# Designing a minibinder for a YbaB/EbfC family protein

The target is a YbaB/EbfC DNA-binding family protein from Micromonosporaceae.

Target sequence: MADFGRDMQNRAGEIQRIVAEARAESSSADYAVKVVVGPGGAVHDVEVTGRAGKYTARELGELIVAQLREANRAMGVELTARLSEVMGGPAPEVSTSLPTAEELRRLRERNERDLAEEQ

Starting binder: SKNIFEKAYDIAEKYEDDPEKAAKKLKKLFKKLGPGNPFLEAKVIYAFVVAKNGTPEQKKASIKNLKVIFKAMSKYEKEQKQ

Computed backbone of the complex, before any changes:
């Protein structure tokens, strides 16, 4: 009884530590943008360098979102692998909540219509 | 004087616990910039949708994520003027 409860607390604690410490990053090919994310879609850092000066403001925003999406994909893969190791078997897939590029495009088009109607 | 991303950061920080209000004030702020501002397009649209339609946790996380992005953008803009 006491040993079972302690084992569950220890496993929960290790899982919490893994989730709290897990990080993934992504950089654009030209190193204009680097992002660092954590589990659950958390954004820990966004770095934009002078190399971003060649981009229009729209292009830079799209580049940042693309890197956030890639970093969150990598975060999910790494977290699933680490949790599987602790659990001794398949872990639940860790989902990200960031929209895909297509979803963002559709949302951008919708927002542009809404802004036009409000003007 | 504060650049637009510093102003956006202040709104996100002040209303961190009220994501819908933060989203409304950010929308008003960015409306003054006019169409085509891409720092707005990629993440502001995402934040508006999540803050408007997400769970309470997703809404709070969206505003927190925007604070990180606005801070990076404000720093970048200051460095470009030096």
């Amino acid at each position: 009884m006491a040993d079972f409860g302690r084992d569950m607390q220890n496993r929960a604690g290790e899982i919490q530590r893994i989730v709290a410490e897990a990080r993934a990053e992504s950089s654009s090919a030209d190193y204009a943008v680097k992002v660092v994310v954590g589990p659950g879609g958390a954004v820990h850092d966004v770095e934009v360098t002078g190399r971003a000066g060649k981009y229009t403001a729209r292009e830079l925003g799209e580049l940042i979102v693309a890197q956030l999406r890639e970093a969150n994909r990598a975060m999910g893969v790494e977290l699933t692998a680490r949790l599987s190791e602790v659990m001794g078997g398949p872990a639940p897939e860790v989902s990200t909540s960031l929209p895909t590029a297509e979803e963002l495009r559709r949302l951008r088009e919708r927002n542009e219509r809404d802004l036009a109607e409000e003007q | 004087s504060k650049n637009i991303f510093e102003k956006a950061y202040d709104i996100a920080e002040k209303y961190e616990d009220d994501p819908e209000k933060a989203a409304k004030k950010l929308k008003k702020l960015f409306k003054k910039l006019g169409p085509g501002n891409p720092f707005l397009e990629a993440k502001v649209i995402y934040a508006f949708v999540v803050a408007k339609n997400g769970t309470p946790e997703q809404k709070k996380a969206s505003i927190k994520n925007l604070k990180v992005i606005f801070k990076a953008m404000s720093k970048y803009e200051k460095e470009q003027k030096q």

All structures and binding outcomes here were predicted by computer, and none was measured.

## 1. Positions 45 and 65

The starting binder, the first template, could not be placed reliably on the target, so its residues had no assignable contacts. This step swapped I to L at position 45, in helix 3, and N to F at position 65, in helix 4. The result was a predicted loss. Placement stayed uncertain, offering no explanation, and both swaps were dropped.

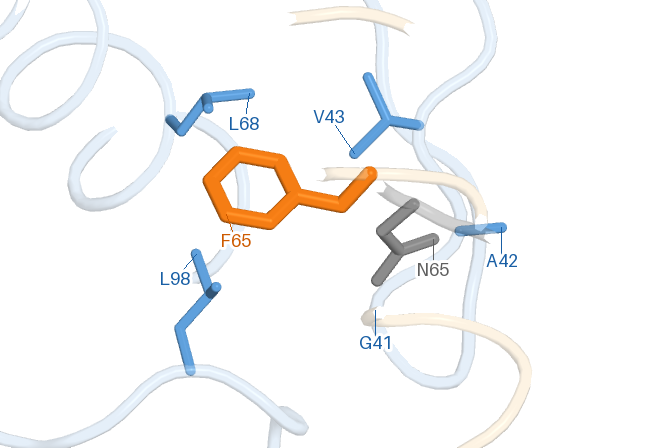
N to F at position 65 near target G41, A42 and V43, with the old side chain gray, the new one orange and target residues blue. Dashes in these pictures mark polar contacts in a single prediction; the text follows the consensus of the predictions, so the two can differ.

## 2. Position 43

Next came K to L at position 43, removing a charge from helix 3 where no partner was yet known. This too brought a predicted loss. With the binder still unplaced, the cause was unclear, and K43 stayed.

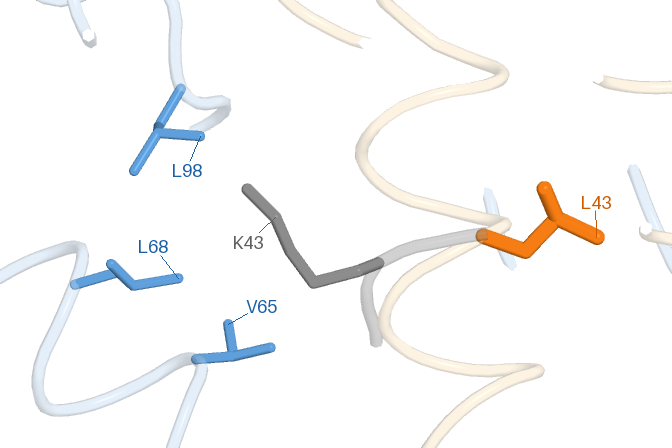
K to L at position 43, with target V65, L68 and L98.

## 3. Position 69

In helix 4, I to L at position 69 moved a side-chain branch on another residue without known contacts. A predicted loss followed, again with no trustworthy structure to interpret. The template kept I69.

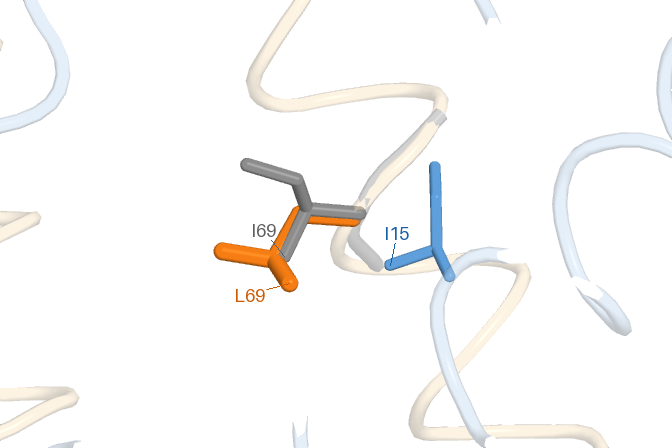
I to L at position 69 with target I15, the old binder overlaid on the new pose.

## 4. Positions 76 and 79

Two helix 4 residues, neither with assigned partners, changed together: Y to F at position 76 and E to K at position 79. The pair gave a predicted gain and became the template.

The binder now had a credible pose, with F76 against target A52, T56 and L60, while K79 made no consistent contact. A ring without a hydroxyl plausibly suited that largely nonpolar patch, though this step could not separate the two swaps.

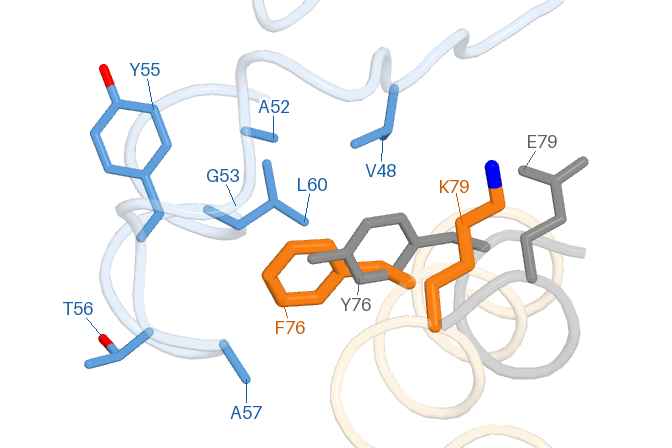
Y to F at position 76 and E to K at position 79, with target residues including A52, T56 and L60.

## 5. Position 36

G to K at position 36 altered a loop residue that only grazed target R58. The outcome was a predicted loss, and G36 stayed. The pose became unreliable, perhaps because lysine brought positive charge near the arginine.

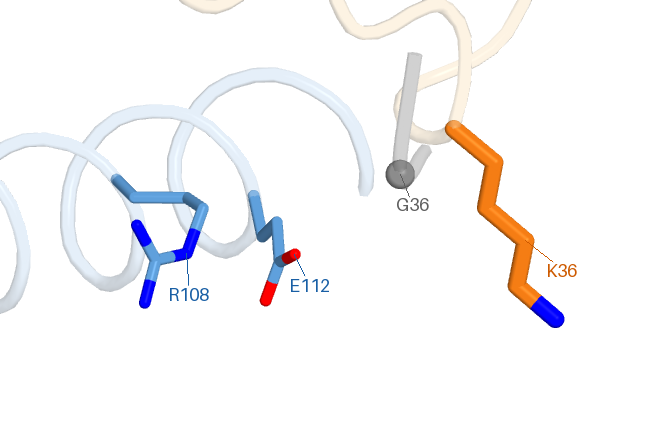
G to K at position 36, with target R108 and E112.

## 6. Positions 33 and 76

This step combined L to E at position 33, a helix 2 site without regular target contact, and F to Y at position 76, whose ring lay against target A52, T56 and L60. Together they produced a predicted loss and were discarded. The binder could no longer be placed with confidence. Either the restored hydroxyl or a charge disturbing the binder's own packing could have been responsible.

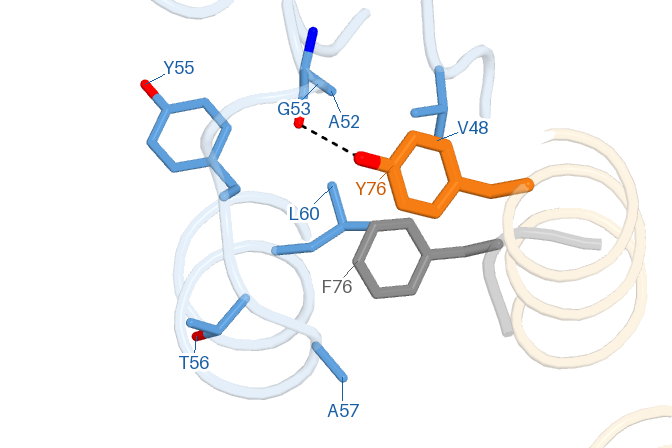
F to Y at position 76, with target residues including A52, T56 and L60.

## 7. Position 31

K to R at position 31 changed a helix 2 residue resting on target L115. The prediction was essentially unchanged. R31 met the same leucine, and binder A42 picked up target L104. Both long, positive side chains apparently served equally well, and the template kept K31.

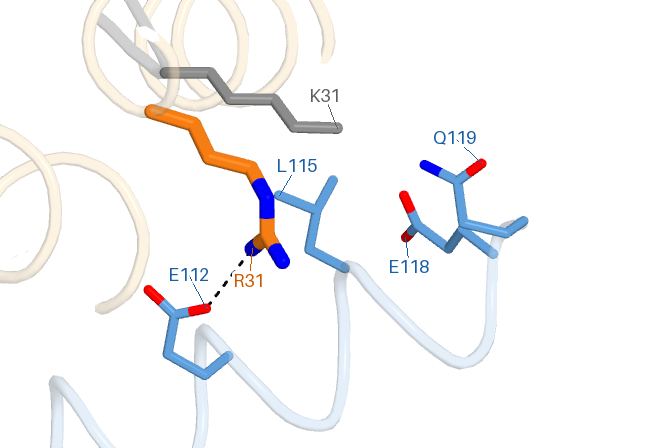
K to R at position 31, with target E112, L115, E118 and Q119.

## 8. Positions 38 and 65

The swaps were P to Q at position 38 and N to K at position 65. In helix 3, P38 had leaned on target R58. N65 had hydrogen-bonded to the backbone of target G41 and V43 and touched A42 and V43.

The predicted loss was large, and neither swap was kept. No dependable pose remained. Lysine probably could not reproduce the short amide's bonds to the target strand, but losing the rigid proline may also have mattered.

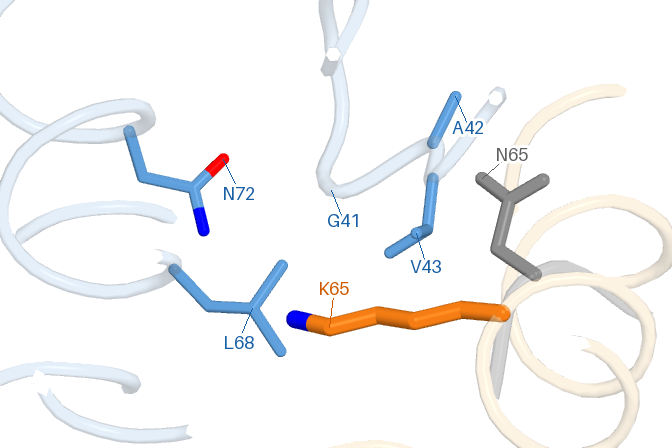
N to K at position 65, with target residues including G41, A42 and V43.

## 9. Positions 65 and 76

N to I at position 65 replaced the amide bonded to target G41 and V43, while F to M at position 76 replaced the ring on target A52, T56 and L60. A large predicted loss resulted, leaving the template as it was. Placement was again uncertain. Isoleucine's side chain cannot hydrogen-bond and methionine lacks a flat face, so both may have contributed.

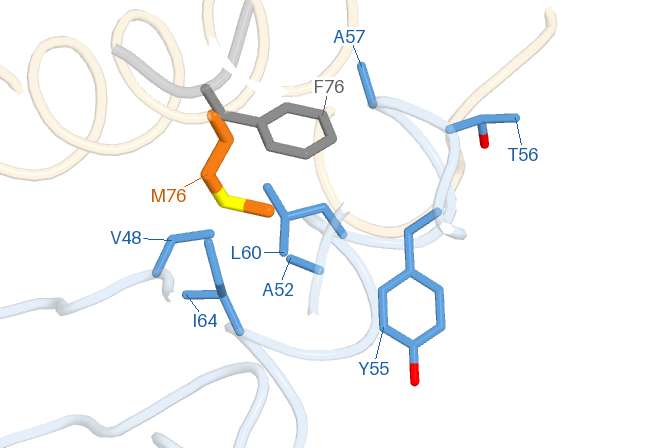
F to M at position 76 with target residues including A52, T56 and L60, the variant overlaid on the earlier pose.

## 10. Position 61

A to Q at position 61 lengthened a helix 4 residue that had no persistent target contact. This yielded a predicted gain and joined the template. Q61 reached target A42, probably extending the binder's hold on the strand already engaged by N65.

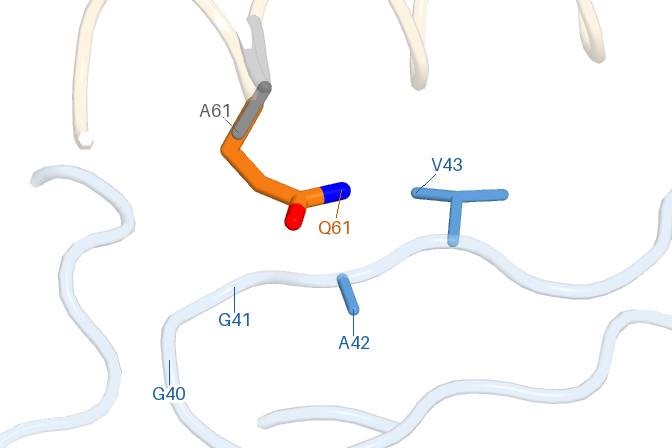
A to Q at position 61, with target G40, G41, A42 and V43.

## 11. Position 65

On its own, N to A at position 65 trimmed the side chain that bonded to the backbone of target G41 and V43. It registered as a predicted loss, so N65 stayed.

A65 still touched target V43, but the hydrogen bonds and the contact with target A42 were gone, and binder F76 lost target V48. Exposed backbone groups on a strand need polar partners, which likely explains the value of asparagine. That reading also fits the earlier pairs containing F, K or I here.

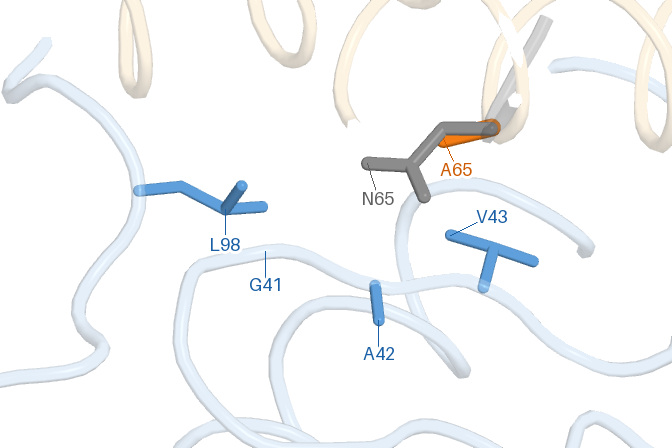
N to A at position 65, with target G41, A42, V43 and L98.

## 12. Position 45

I to N at position 45 made a helix 3 residue polar, at a site with no lasting target contact. The predicted gain was large, and this design became the template.

N45 made no lasting contact either, but the pose shifted. Binder L40 now met target G61, binder Y46 met target L98, and binder Q58 met target S97. The benefit seemed indirect, and the contacts did not reveal why asparagine prompted the shift.

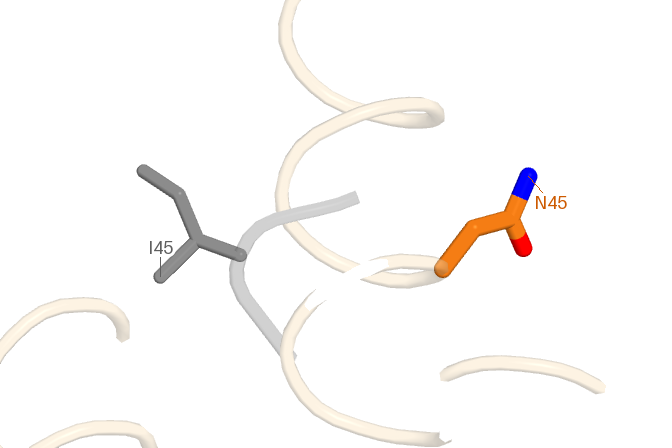
I to N at position 45, the old binder overlaid on the new pose, with no target residue near enough to draw.

## 13. Position 53

N to E at position 53 changed a helix 3 residue that touched target L107 and hydrogen-bonded to its backbone. The swap was dropped after a predicted loss.

E53 formed a salt bridge with target R110 instead. Binder F39 traded target E62 for G61, binder L40 lost target G61, and binder N37 lost its bond to target A57. Glutamate cannot donate a hydrogen bond as asparagine can, and the new charge pair apparently did not repay the disruption.

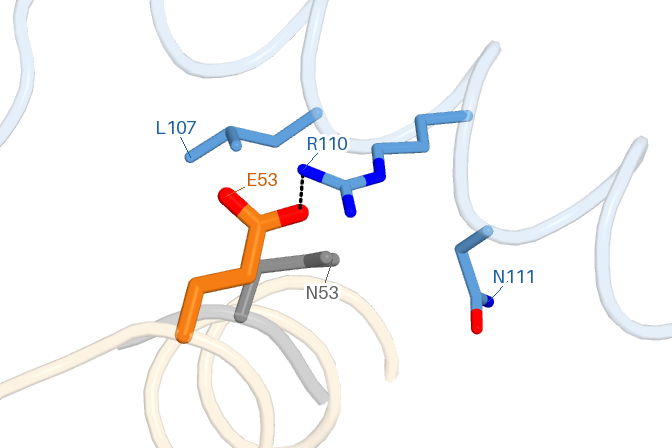
N to E at position 53, with target L107, R110 and N111.

## 14. Position 48

F to L at position 48 shortened a helix 3 side chain lying against target N111. There was a predicted loss, and F48 remained. Leucine made no stable target contact, and binder Q58 lost its packing against target S97. The ring's reach was probably needed to meet this target helix.

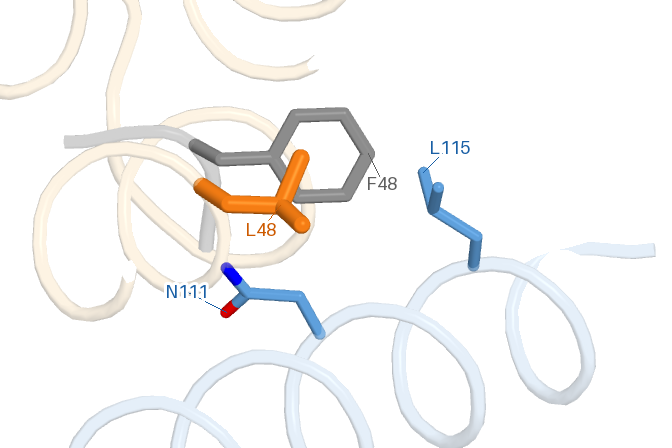
F to L at position 48, with target N111 and L115.

## 15. Position 76

F to Y at position 76, this time alone, added a hydroxyl to the ring seated on target A52, T56, A57 and L60. The template was retained, as the swap gave a predicted loss.

Y76 hydrogen-bonded to the backbone of target A52 and Y55 and touched V48, A52 and L60, but left T56 and A57. Binder F48, V49 and Q58 lost packing with target N111, L107 and S97, respectively. Satisfying the hydroxyl may have pulled the binder out of register, which supports a role for F76 in step 4.

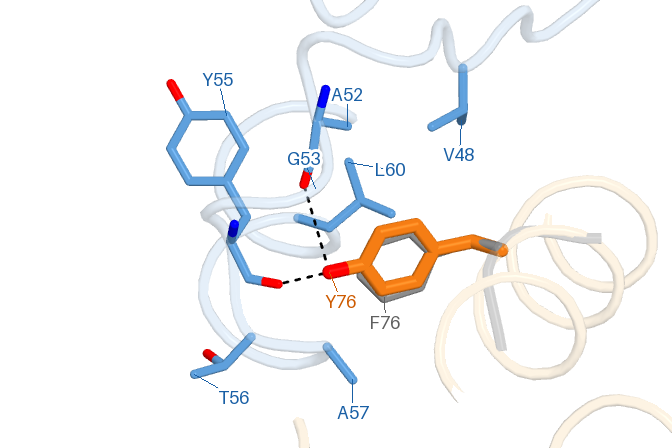
F to Y at position 76, with target residues including V48, A52, Y55 and L60.

## 16. Positions 40 and 48

L to F at position 40 was paired with F to L at position 48, changing helix 3 residues that touched target G61 and N111, respectively. The combination showed a predicted loss and was set aside.

F40 kept target G61, while L48 again fell short of the target. Binder N37, K43 and Q58 lost interactions with target A57, V65 and S97. Since L48 alone had already been costly, the effect of F40 remained unresolved.

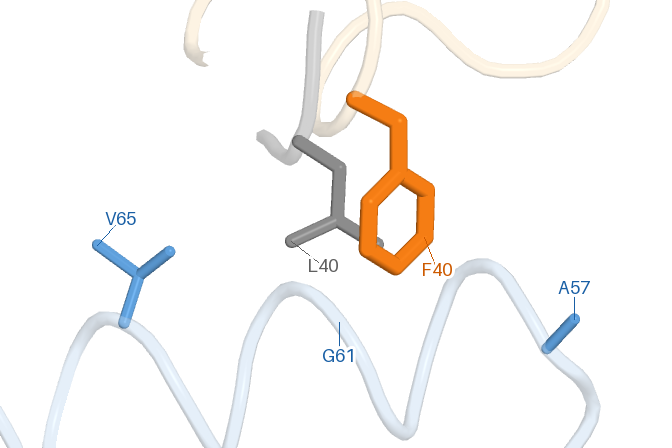
L to F at position 40, with target A57, G61 and V65.

## 17. Positions 37 and 39

This step made two swaps, N to S at position 37 and F to Y at position 39. Loop residue N37 had bonded to the backbone of target A57, and F39, in helix 3, had covered target E62 and V65. They incurred a large predicted loss, and neither was adopted.

S37 touched target R58 without the backbone bond, Y39 had no steady partner, and binder Q58 lost its packing against target S97. Serine may have been too short, or tyrosine too polar.

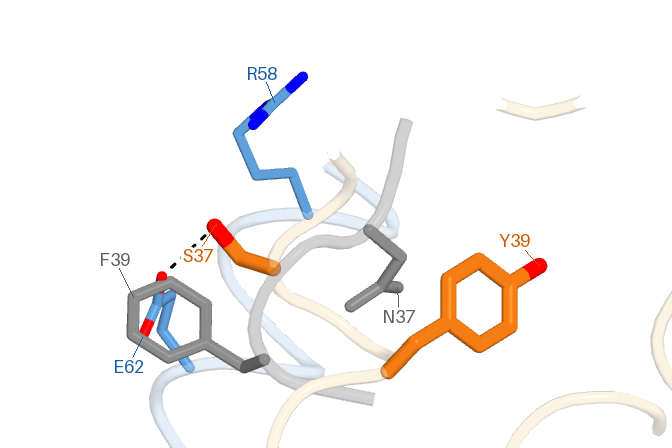
N to S at position 37 and F to Y at position 39 with target R58 and E62, the old binder overlaid on the new pose.

## 18. Positions 38 and 49

P to A at position 38 and V to A at position 49 shrank helix 3 residues, the first touching target R58 and the second target L107 and R108. A predicted loss kept both out of the template.

A38 lost contact, and A49 only brushed target L104. Binder V50 and N53 gained target L104 and R108, but binder L40, F48 and Q58 each lost packing. The smaller side chains probably loosened the fit, though their shares could not be separated.

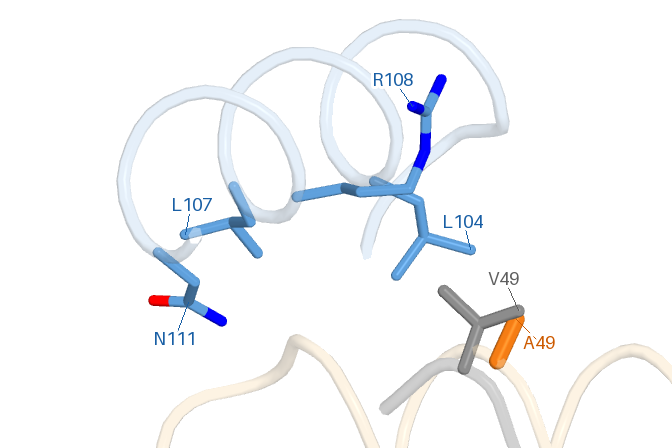
V to A at position 49, with target L104, L107, R108 and N111.

## 19. Positions 36 and 46

G to D at position 36 changed the loop residue skimming target R58, and Y to L at position 46 changed a helix 3 residue against target L98, P99 and L104. The prediction held about level, and the template stood.

D36 also just skimmed target R58, while L46 kept target L98 and L104 but lost P99. Leucine may have preserved enough nonpolar contact, although opposing effects could have cancelled. Aspartate's apparent tolerance fitted the charge explanation for lysine in step 5.

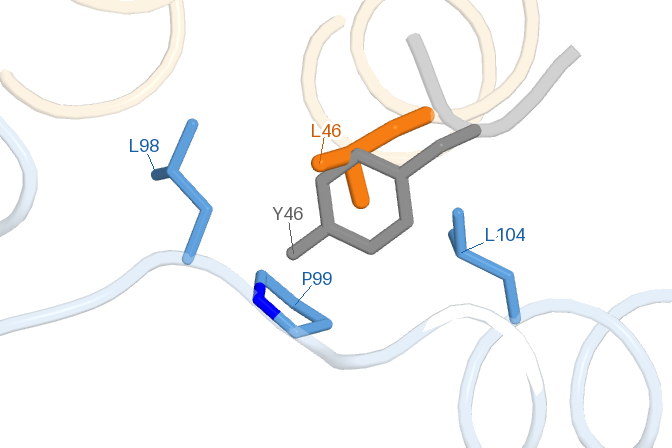
Y to L at position 46, with target L98, P99 and L104.

## What the predictions favor

The best design was the template from step 12, carrying N45, Q61, F76 and K79. It had a confidently modelled interface and a large predicted gain over the start.

Final binder: SKNIFEKAYDIAEKYEDDPEKAAKKLKKLFKKLGPGNPFLEAKVNYAFVVAKNGTPEQKKQSIKNLKVIFKAMSKFEKKQKQ

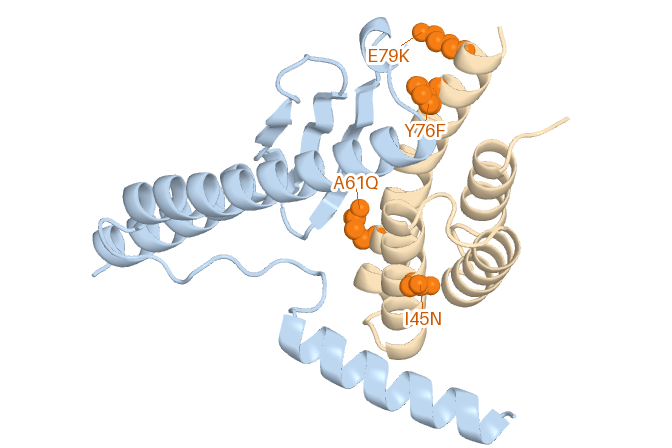
The whole final complex, with the target pale blue, the binder pale orange and side chains differing from the start as orange spheres.

On binder helix 4, the predictions favored phenylalanine at 76 against target A52, T56, A57 and L60, asparagine at 65 to bond with the backbone of target G41 and V43, and glutamine at 61 to reach target A42. Binder V68, I69, A72 and M73 supplied nonpolar contacts in between, and Q58 and Q80 bonded to the backbone of target S97 and Y55, though these residues were little tested.

On helix 3, the predictions favored an aromatic ring at 48 against target N111, a neutral amide at 53 for the backbone of target L107, and asparagine over isoleucine at 45, despite its lack of direct contact. Paired swaps gave weaker support for keeping binder N37, P38, F39 and V49, and for nonpolar bulk at 46.

Overall, the modelled target preferred close nonpolar packing and amides that met its backbone. The predictions argued against a hydroxyl at binder position 76, lysine at 36, glutamate at 53 and trimming 48 or 65, and against accepting a new hydrogen bond or salt bridge at the cost of contacts elsewhere.